The target is Stage 0 sporulation protein A from Anaerotignum sp. MSJ-24, possibly a single domain of it: MIQSNQLTPLNHSGEFTQSILRRLGIVPSLNGYTYLTDAINYELTSVETNVSITKCIYPTIAKKHSSSAAKVERSIRHAIEAAWKHTDTKSFEPFFGCRINKKPTNAQFVSAIAEYIKETEPKYIDYIRSIDDN

The starting design is an 83-residue minibinder: SLGFSEEELELKKELEATFKKGVEEGLSKDEIIKKMLDVVPAFLEKHEGISPPDAMLAYPFVKYEYKDELEELEEEEEEEENQ

This is the structural model for those sequences.
């Protein structure tokens, strides 16, 4: 694992990201759950906009987990597919900010959740982080 | 499972009540949002049955549910400022 900026955790715990994933029906037993957590964290800590999921995110996650970019992509896609099939689409709307009529791609999903977290009021983030320090 | 826990539903109800009371009192959009944001930490201090990350989720769902009403309040405030 690299200590560099792409793997630095958020100032808030990954638990907020994971609470969102569970709300959307992405179950913790899936590799896609872990990979989505990492992908969203990568977007949250990246200085660049428009980070390529294929060129940057999948390979970074694959190295961290001793996997391949293809397995990472497939695991994320399957997790999103399962969530889309078995979860009310209205659960997705608060995180996408709009009505969505078709299954989001991996990139759309990761970007929407990361942007949502970035827009969350700093008070919520700071408060959760102060409690988690116990 | 498919829904919010009992604690999550109670928090959502408090947020909704805070929104509606703020409208009834004539508070601005910003004042209502500030009051709603303050509800979450106060709820966590009183309730051990909800985790902090899950409690943080209640606000966005309520804010999204009332997004059209919040936009209407903002429009009304702009009209009053221009009078």
């Amino acid at each position: 694992m690299i200590q560099s900026n792409q793997l630095t955790p958020l100032n808030h715990s990954g638990e907020f990201t994971q609470s969102i994933l569970r709300r959307l029906g992405i179950v913790p037993s899936l590799n896609g759950y872990t990979y989505l957590t990492d992908a969203i964290n990568y977007e949250l800590t990246s200085v660049e906009t428009n980070v390529s999921i294929t060129k940057c995110i999948y390979p970074t996650i694959a190295k961290k987990h001793s996997s391949s970019a293809a397995k990472v992509e497939r695991s994320i896609r399957h997790a999103i597919e399962a969530a889309w099939k078995h979860t009310d689409t209205k659960s997705f709307e608060p995180f996408f900010g709009c009505r969505i009529n078709k299954k989001p791609t991996n990139a759309q999903f990761v970007s929407a959740i990361a942007e949502y977290i970035k827009e969350t009021e700093p008070k919520y983030i700071d408060y959760i982080r102060s409690i988690d320090d116990n | 499972s498919l829904g919010f826990s009992e604690e999550e539903l109670e928090l959502k109800k408090e947020l909704e009540a805070t929104f509606k009371k703020g409208v009834e009192e004539g508070l601005s959009k910003d004042e209502i949002i500030k009051k709603m944001l303050d509800v979450v930490p106060a709820f966590l201090e009183k309730h051990e049955g909800i985790s902090p990350p899950d409690a943080m989720l209640a606000y966005p769902f309520v804010k999204y549910e009332y997004k059209d009403e919040l936009e209407e309040l903002e429009e009304e405030e702009e009209e009053e400022e221009n009078q």

The site spans helical stretches of the target around E15 to R23, K90 to F95 and Y116 to I131, plus nearby loops, and mixes aromatic and charged side chains. All structures and binding outcomes here are computed predictions, with nothing measured in the laboratory. Each mutant is built on the template, the best binder so far, and compared with it.

Q: The starting binder has no reliable pose from which to read contacts. If we introduce P to F at position 41 (helix 2) and P to L at position 60 (helix 3), should we expect improvement?

A: Yes, a large improvement is expected, and this mutant becomes the template. F41 rests against target Y124 and Y127, and L60 against target P94, F95 and Y116. Replacing prolines probably steadies the helices while adding hydrophobic surface, though neither mutation can be credited alone.

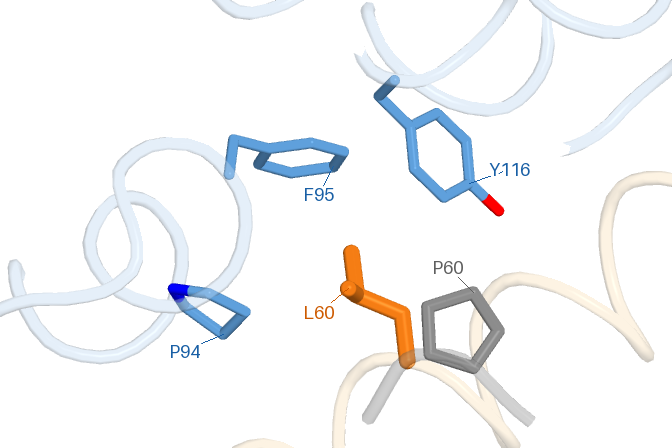
P to L at position 60, with the old side chain gray, the new one orange, and target P94, F95 and Y116 blue. Here and below, any dashes link polar atoms that lie close in one sampled model; some don't hold up in repeat predictions, and the text doesn't count them.

Q: In helix 3, binder P53 touches target E15 and F16, while binder L57 meets S19, I20, F95 and Y116. How does predicted affinity change with P to V at position 53 and L to P at position 57?

A: Predicted affinity falls sharply, leaving no dependable pose. Proline at 57 likely disrupts the helix and sacrifices hydrophobic packing.

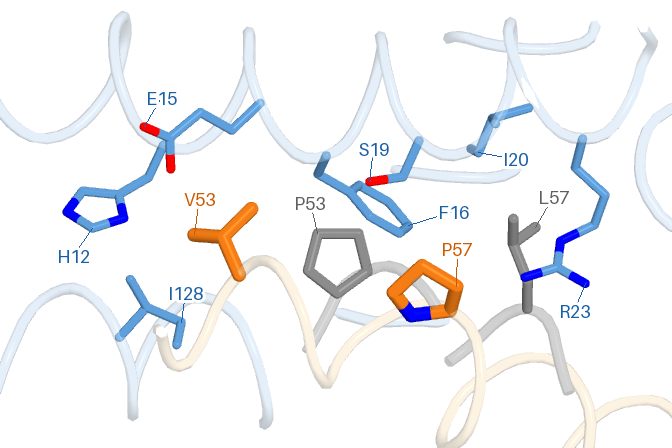
P to V at 53 and L to P at 57, near target E15, F16, S19 and I20.

Q: In helix 3, binder P52 touches target Y124; binder M56 contacts F16 and T120, its backbone hydrogen-bonding to Y116. How do P to L at position 52 and M to L at position 56 affect complex formation?

A: It is predicted to be disfavoured. Both leucines lean on target Y124, and contacts with target K123 and Y127 disappear. Branched leucine may fit position 56 less well than flexible methionine.

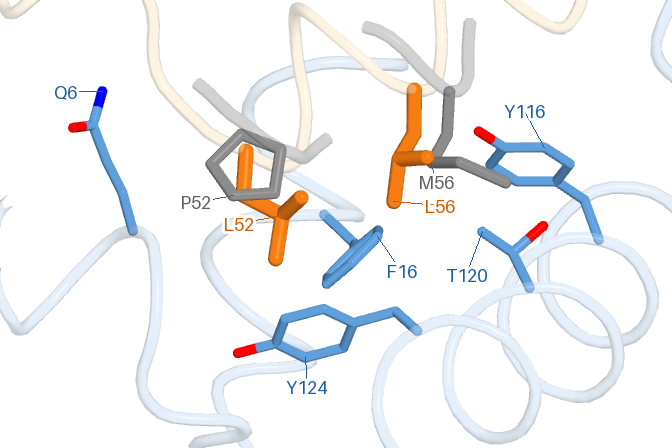
P to L at 52 and M to L at 56, near target F16, T120 and Y124.

Q: Binder loop residue F4 lies against target R23, and binder F41 against Y124 and Y127. What's the verdict on F to Y at position 4 and F to L at position 41?

A: Unfavourable, with much weaker predicted binding and no trustworthy pose. The added hydroxyl, the lost ring or both could be responsible.

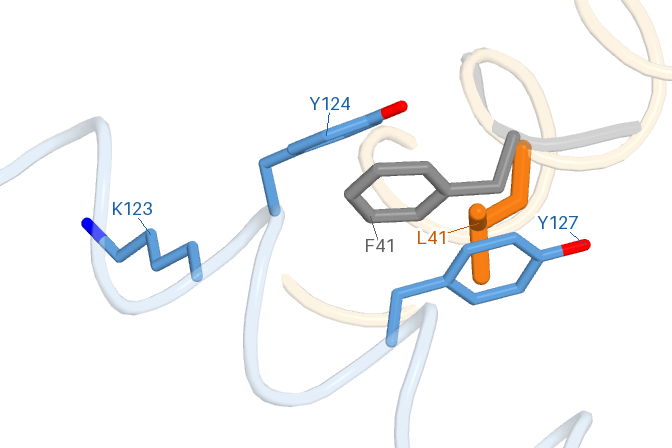
F to L at 41, overlaid on the template's pose beside target K123, Y124 and Y127.

Q: Binder M56 engages target F16, T120 and Y116; binder E72, in helix 3, has no lasting contact. Should M to L at position 56 and E to A at position 72 improve the binder?

A: No, expect a steep decline. The binder shifts, with L56 on target F16 and Y124. Both mutants carrying L56 lose its contacts with target T120 and Y116, suggesting methionine fits better.

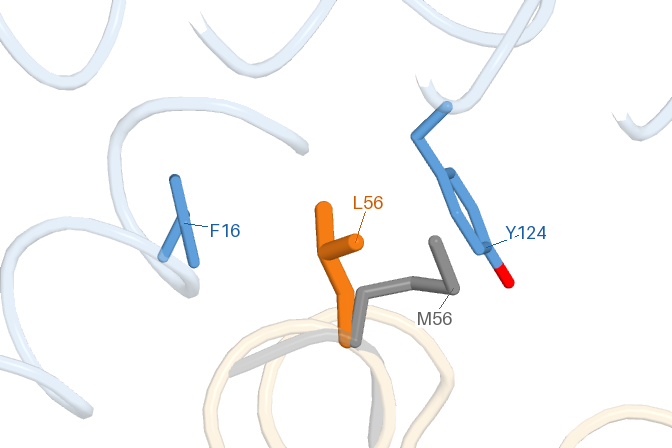
M to L at 56, in the mutant's pose beside target F16 and Y124.

Q: Binder E8, in helix 1, forms a salt bridge with target R23; binder L57 sits among S19, I20, F95 and Y116. What happens to predicted affinity with E to A at position 8 and L to Q at position 57?

A: It drops greatly, and the pose becomes uncertain. Losing a charge pair and putting an amide in a largely hydrophobic patch may both hurt.

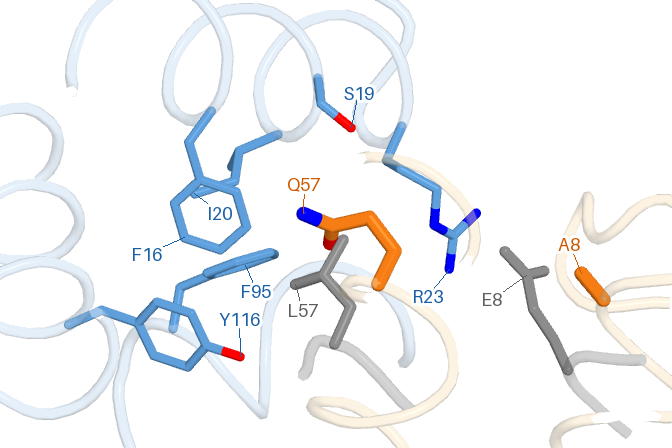
E to A at 8 and L to Q at 57, near target I20, R23, F95 and Y116.

Q: In helix 3, binder K63 grazes target E119. Binder Y64 covers target E93, P94, G97 and C98, hydrogen-bonding to E93 and the R99 backbone. How do K to R at position 63 and Y to E at position 64 affect complex formation?

A: It is predicted to be strongly disfavoured, with no reliable placement. Glutamate lacks the ring and may repel target E93.

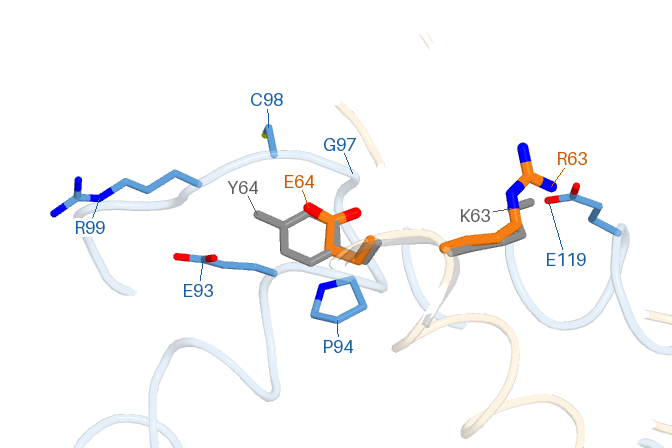
K to R at 63 and Y to E at 64, overlaid on the template's pose near target E93, P94 and E119.

Q: Binder F4 contacts target R23, and binder K67, in helix 3, brushes G97. What's the verdict on F to Y at position 4 and K to E at position 67?

A: Unfavourable: predicted binding is far weaker. Y4 keeps target R23, but E67 has no steady partner, and the shifted binder loses contacts at target K123 and Y127. The local contacts don't explain the shift.

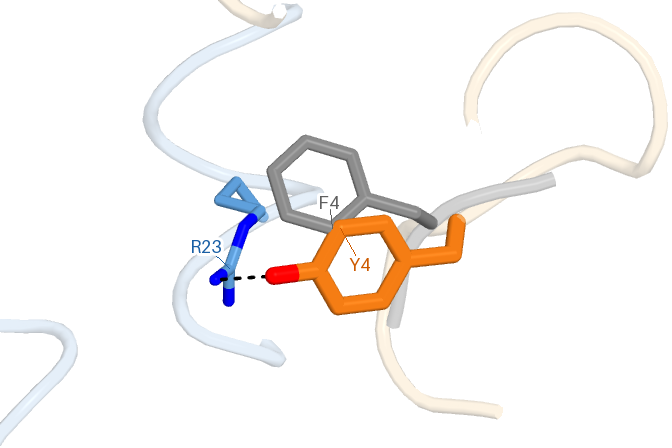
F to Y at 4, in the mutant's pose beside target R23.

Q: Binder E8 pairs with target R23, and binder L60 nestles against P94, F95 and Y116. Should we expect improvement from E to G at position 8 and L to H at position 60?

A: No, expect a large decline, without a dependable pose. Glycine removes the charge and may loosen helix 1, while histidine is probably too polar for this patch.

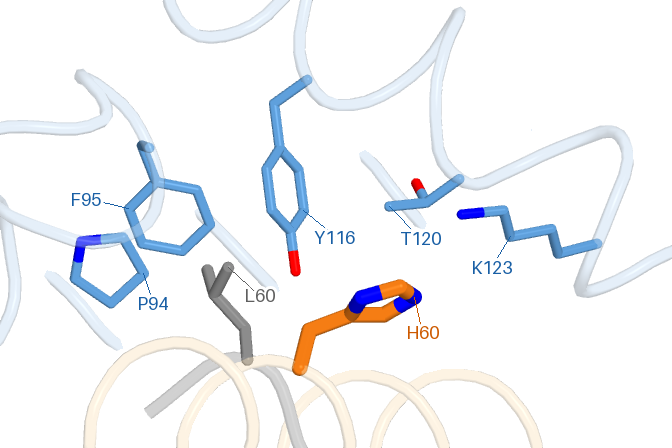
L to H at 60, near target P94, F95 and Y116.

Q: Binder P52 touches target Y124, and binder L60 touches P94, F95 and Y116. How does predicted affinity respond to P to S at position 52 and L to Y at position 60?

A: It falls steeply, and the binder cannot be placed confidently. Serine offers little packing surface, and tyrosine may be too bulky or polar at 60.

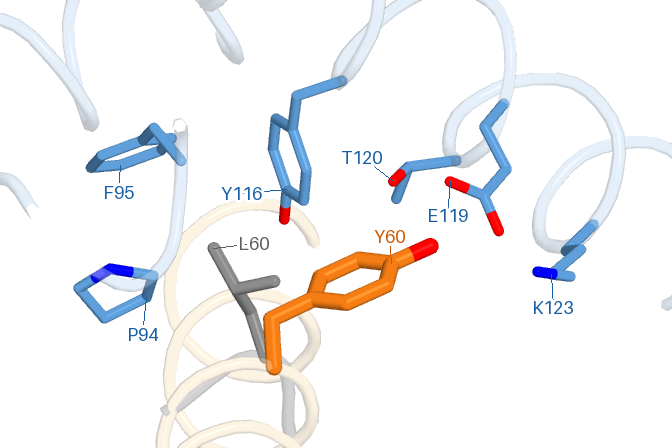
L to Y at 60, overlaid on the template's pose near target P94, F95 and Y116.

Q: Binder Y64 hydrogen-bonds to target E93 and R99, while binder K67 skims G97. What do Y to F at position 64 and K to L at position 67 do to complex formation?

A: It is predicted to be heavily disfavoured. F64 retains the ring's packing but loses the hydrogen bonds, and L67 still only skims target G97. This points to the hydroxyl, although the lost lysine charge could also matter.

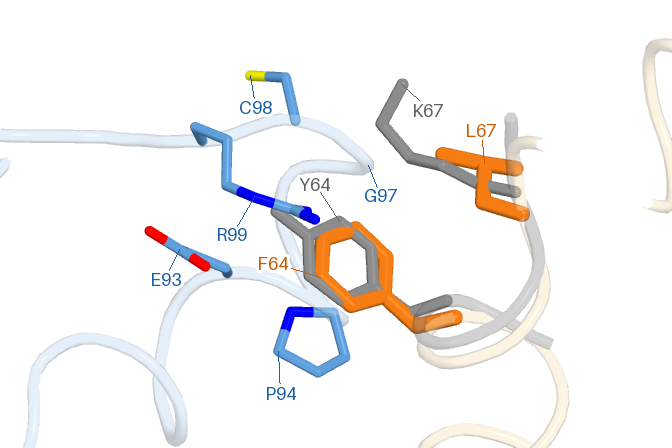
Y to F at 64 and K to L at 67, near target E93, G97 and R99.

Q: Binder F41 rests on target Y124 and Y127, and binder L60 on P94, F95 and Y116. What's the verdict on F to L at position 41 and L to F at position 60?

A: Unfavourable, with weaker modelled binding. The pose moves, taking L41 to target Y127 and I131, and F60 to target F16, T120 and K123. Hydrophobicity alone seems insufficient without matching shape.

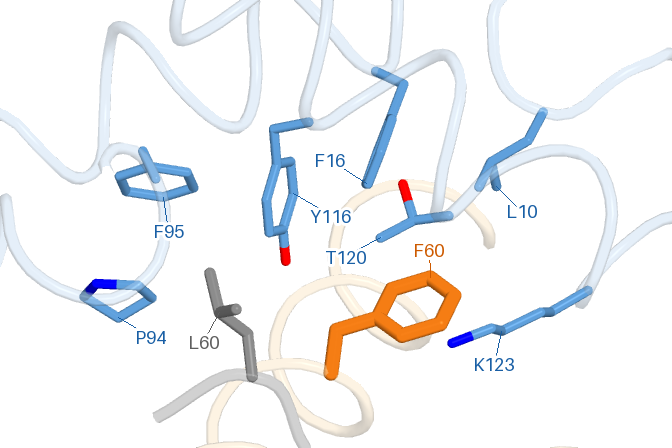
L to F at 60, with target F16, F95, T120 and K123.

Q: Binder F41 meets target Y124 and Y127; binder F61, in helix 3, meets R23, S91 and P94. Should F to Y at position 41 and F to M at position 61 help?

A: No, expect a major decline. Y41 keeps its packing and adds a hydrogen bond to the target Y124 backbone, but M61 holds only target R23, which binder F4 releases. Losing the ring at 61 plausibly outweighs the new bond.

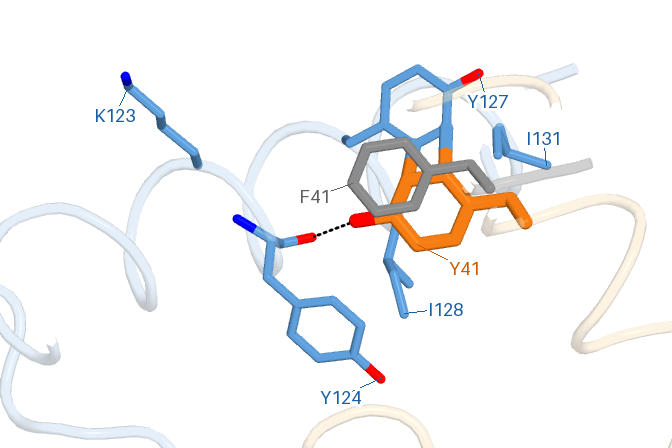
F to Y at 41, near target Y124 and Y127.

Q: Binder D54, in helix 3, hydrogen-bonds to target S19 and pairs with R22; binder L60 contacts P94, F95 and Y116. How do D to E at position 54 and L to F at position 60 change predicted affinity?

A: Predicted affinity falls. E54 keeps the salt bridge but loses target S19. F60 keeps leucine's partners, yet the binder loses hydrogen bonds to target Y116 and Y127. The larger side chains may nudge neighbouring contacts apart.

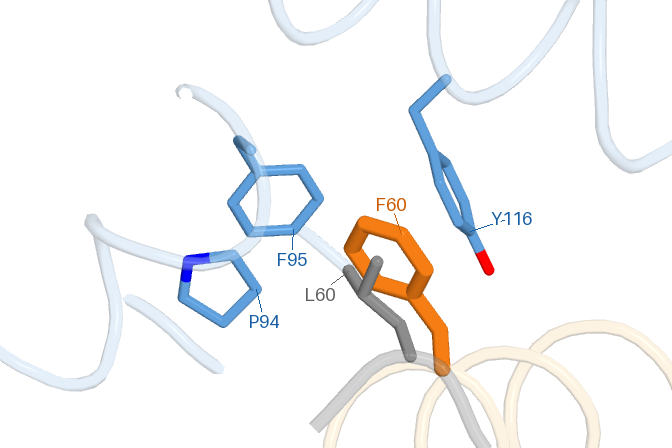
L to F at 60, beside target P94, F95 and Y116.

Q: Binder E45, in helix 2, hydrogen-bonds to target Y127, and binder P52 touches Y124. How do E to K at position 45 and P to F at position 52 affect complex formation?

A: It is predicted to be favoured, and both mutations join the template. K45 lies along target Y127 and I131 and hydrogen-bonds to S130. F52 reaches target F16, K123, Y124 and Y127, and makes a backbone-to-backbone hydrogen bond with N5. Its ring probably fills this aromatic cluster better than proline, leucine or serine, though K45 may share the credit.

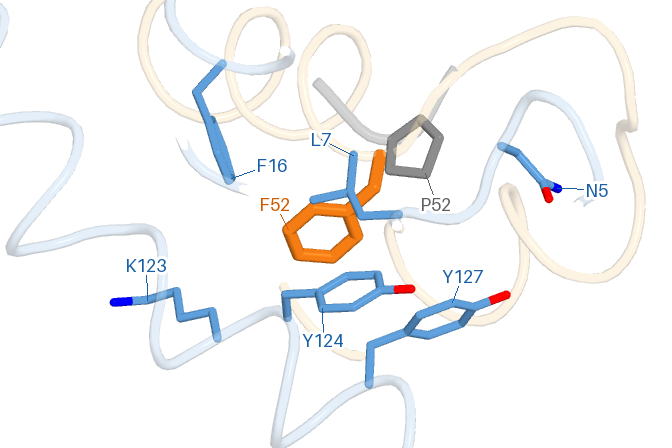
P to F at 52, among target N5, F16, K123, Y124 and Y127.

Q: Binder F41 now contacts target D126 and Y127; binder Y64 still covers E93, P94, G97 and C98, hydrogen-bonding to E93. What's the verdict on F to D at position 41 and Y to H at position 64?

A: Unfavourable, with far weaker predicted binding. In a shifted pose, D41 retains only target Y127, while H64 loses target C98 and the hydrogen bond. Repulsion from target D126 and histidine's shorter reach are plausible causes.

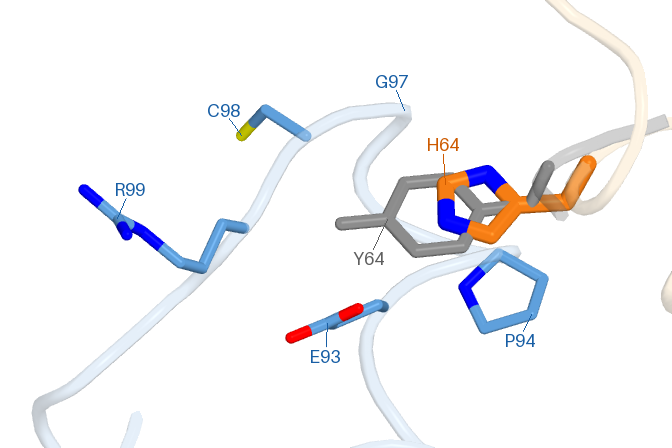
Y to H at 64, near target E93, P94, G97 and C98.

The best design carries F41, K45, F52 and L60, and is predicted to bind far better than the start, with a confidently modelled interface: SLGFSEEELELKKELEATFKKGVEEGLSKDEIIKKMLDVVFAFLKKHEGISFPDAMLAYLFVKYEYKDELEELEEEEEEEENQ

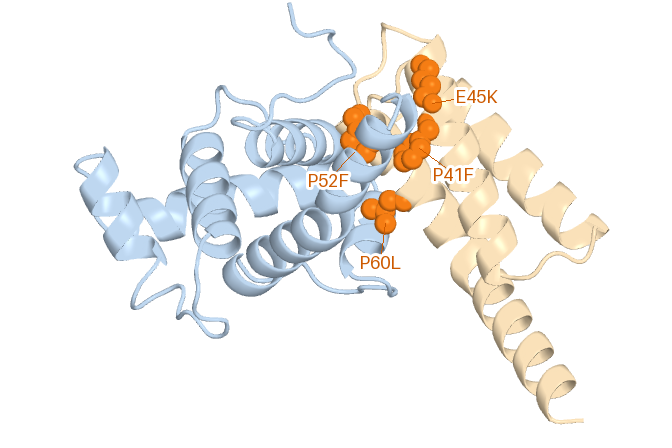
The final complex, with the target pale blue, the binder pale orange and side chains that differ from the start as orange spheres.

The predictions favour a hydrophobic face on binder helix 3: phenylalanine at 52 and 61, flexible methionine at 56, and leucines at 57 and 60 against target F95 and Y116. On helix 2, they favour F41 and K45 along target Y127. Polar contacts complete the interface, joining binder E8 to target R23, binder D54 to S19 and R22, and binder Y64 to E93.

Because the mutations come in pairs, these individual preferences remain inferences. The predictions argue against proline or polar side chains at 57 and 60, larger rings at 60, tyrosine at 4, acids at 41 and 64, and giving up the ring at 61 or the hydroxyl at 64.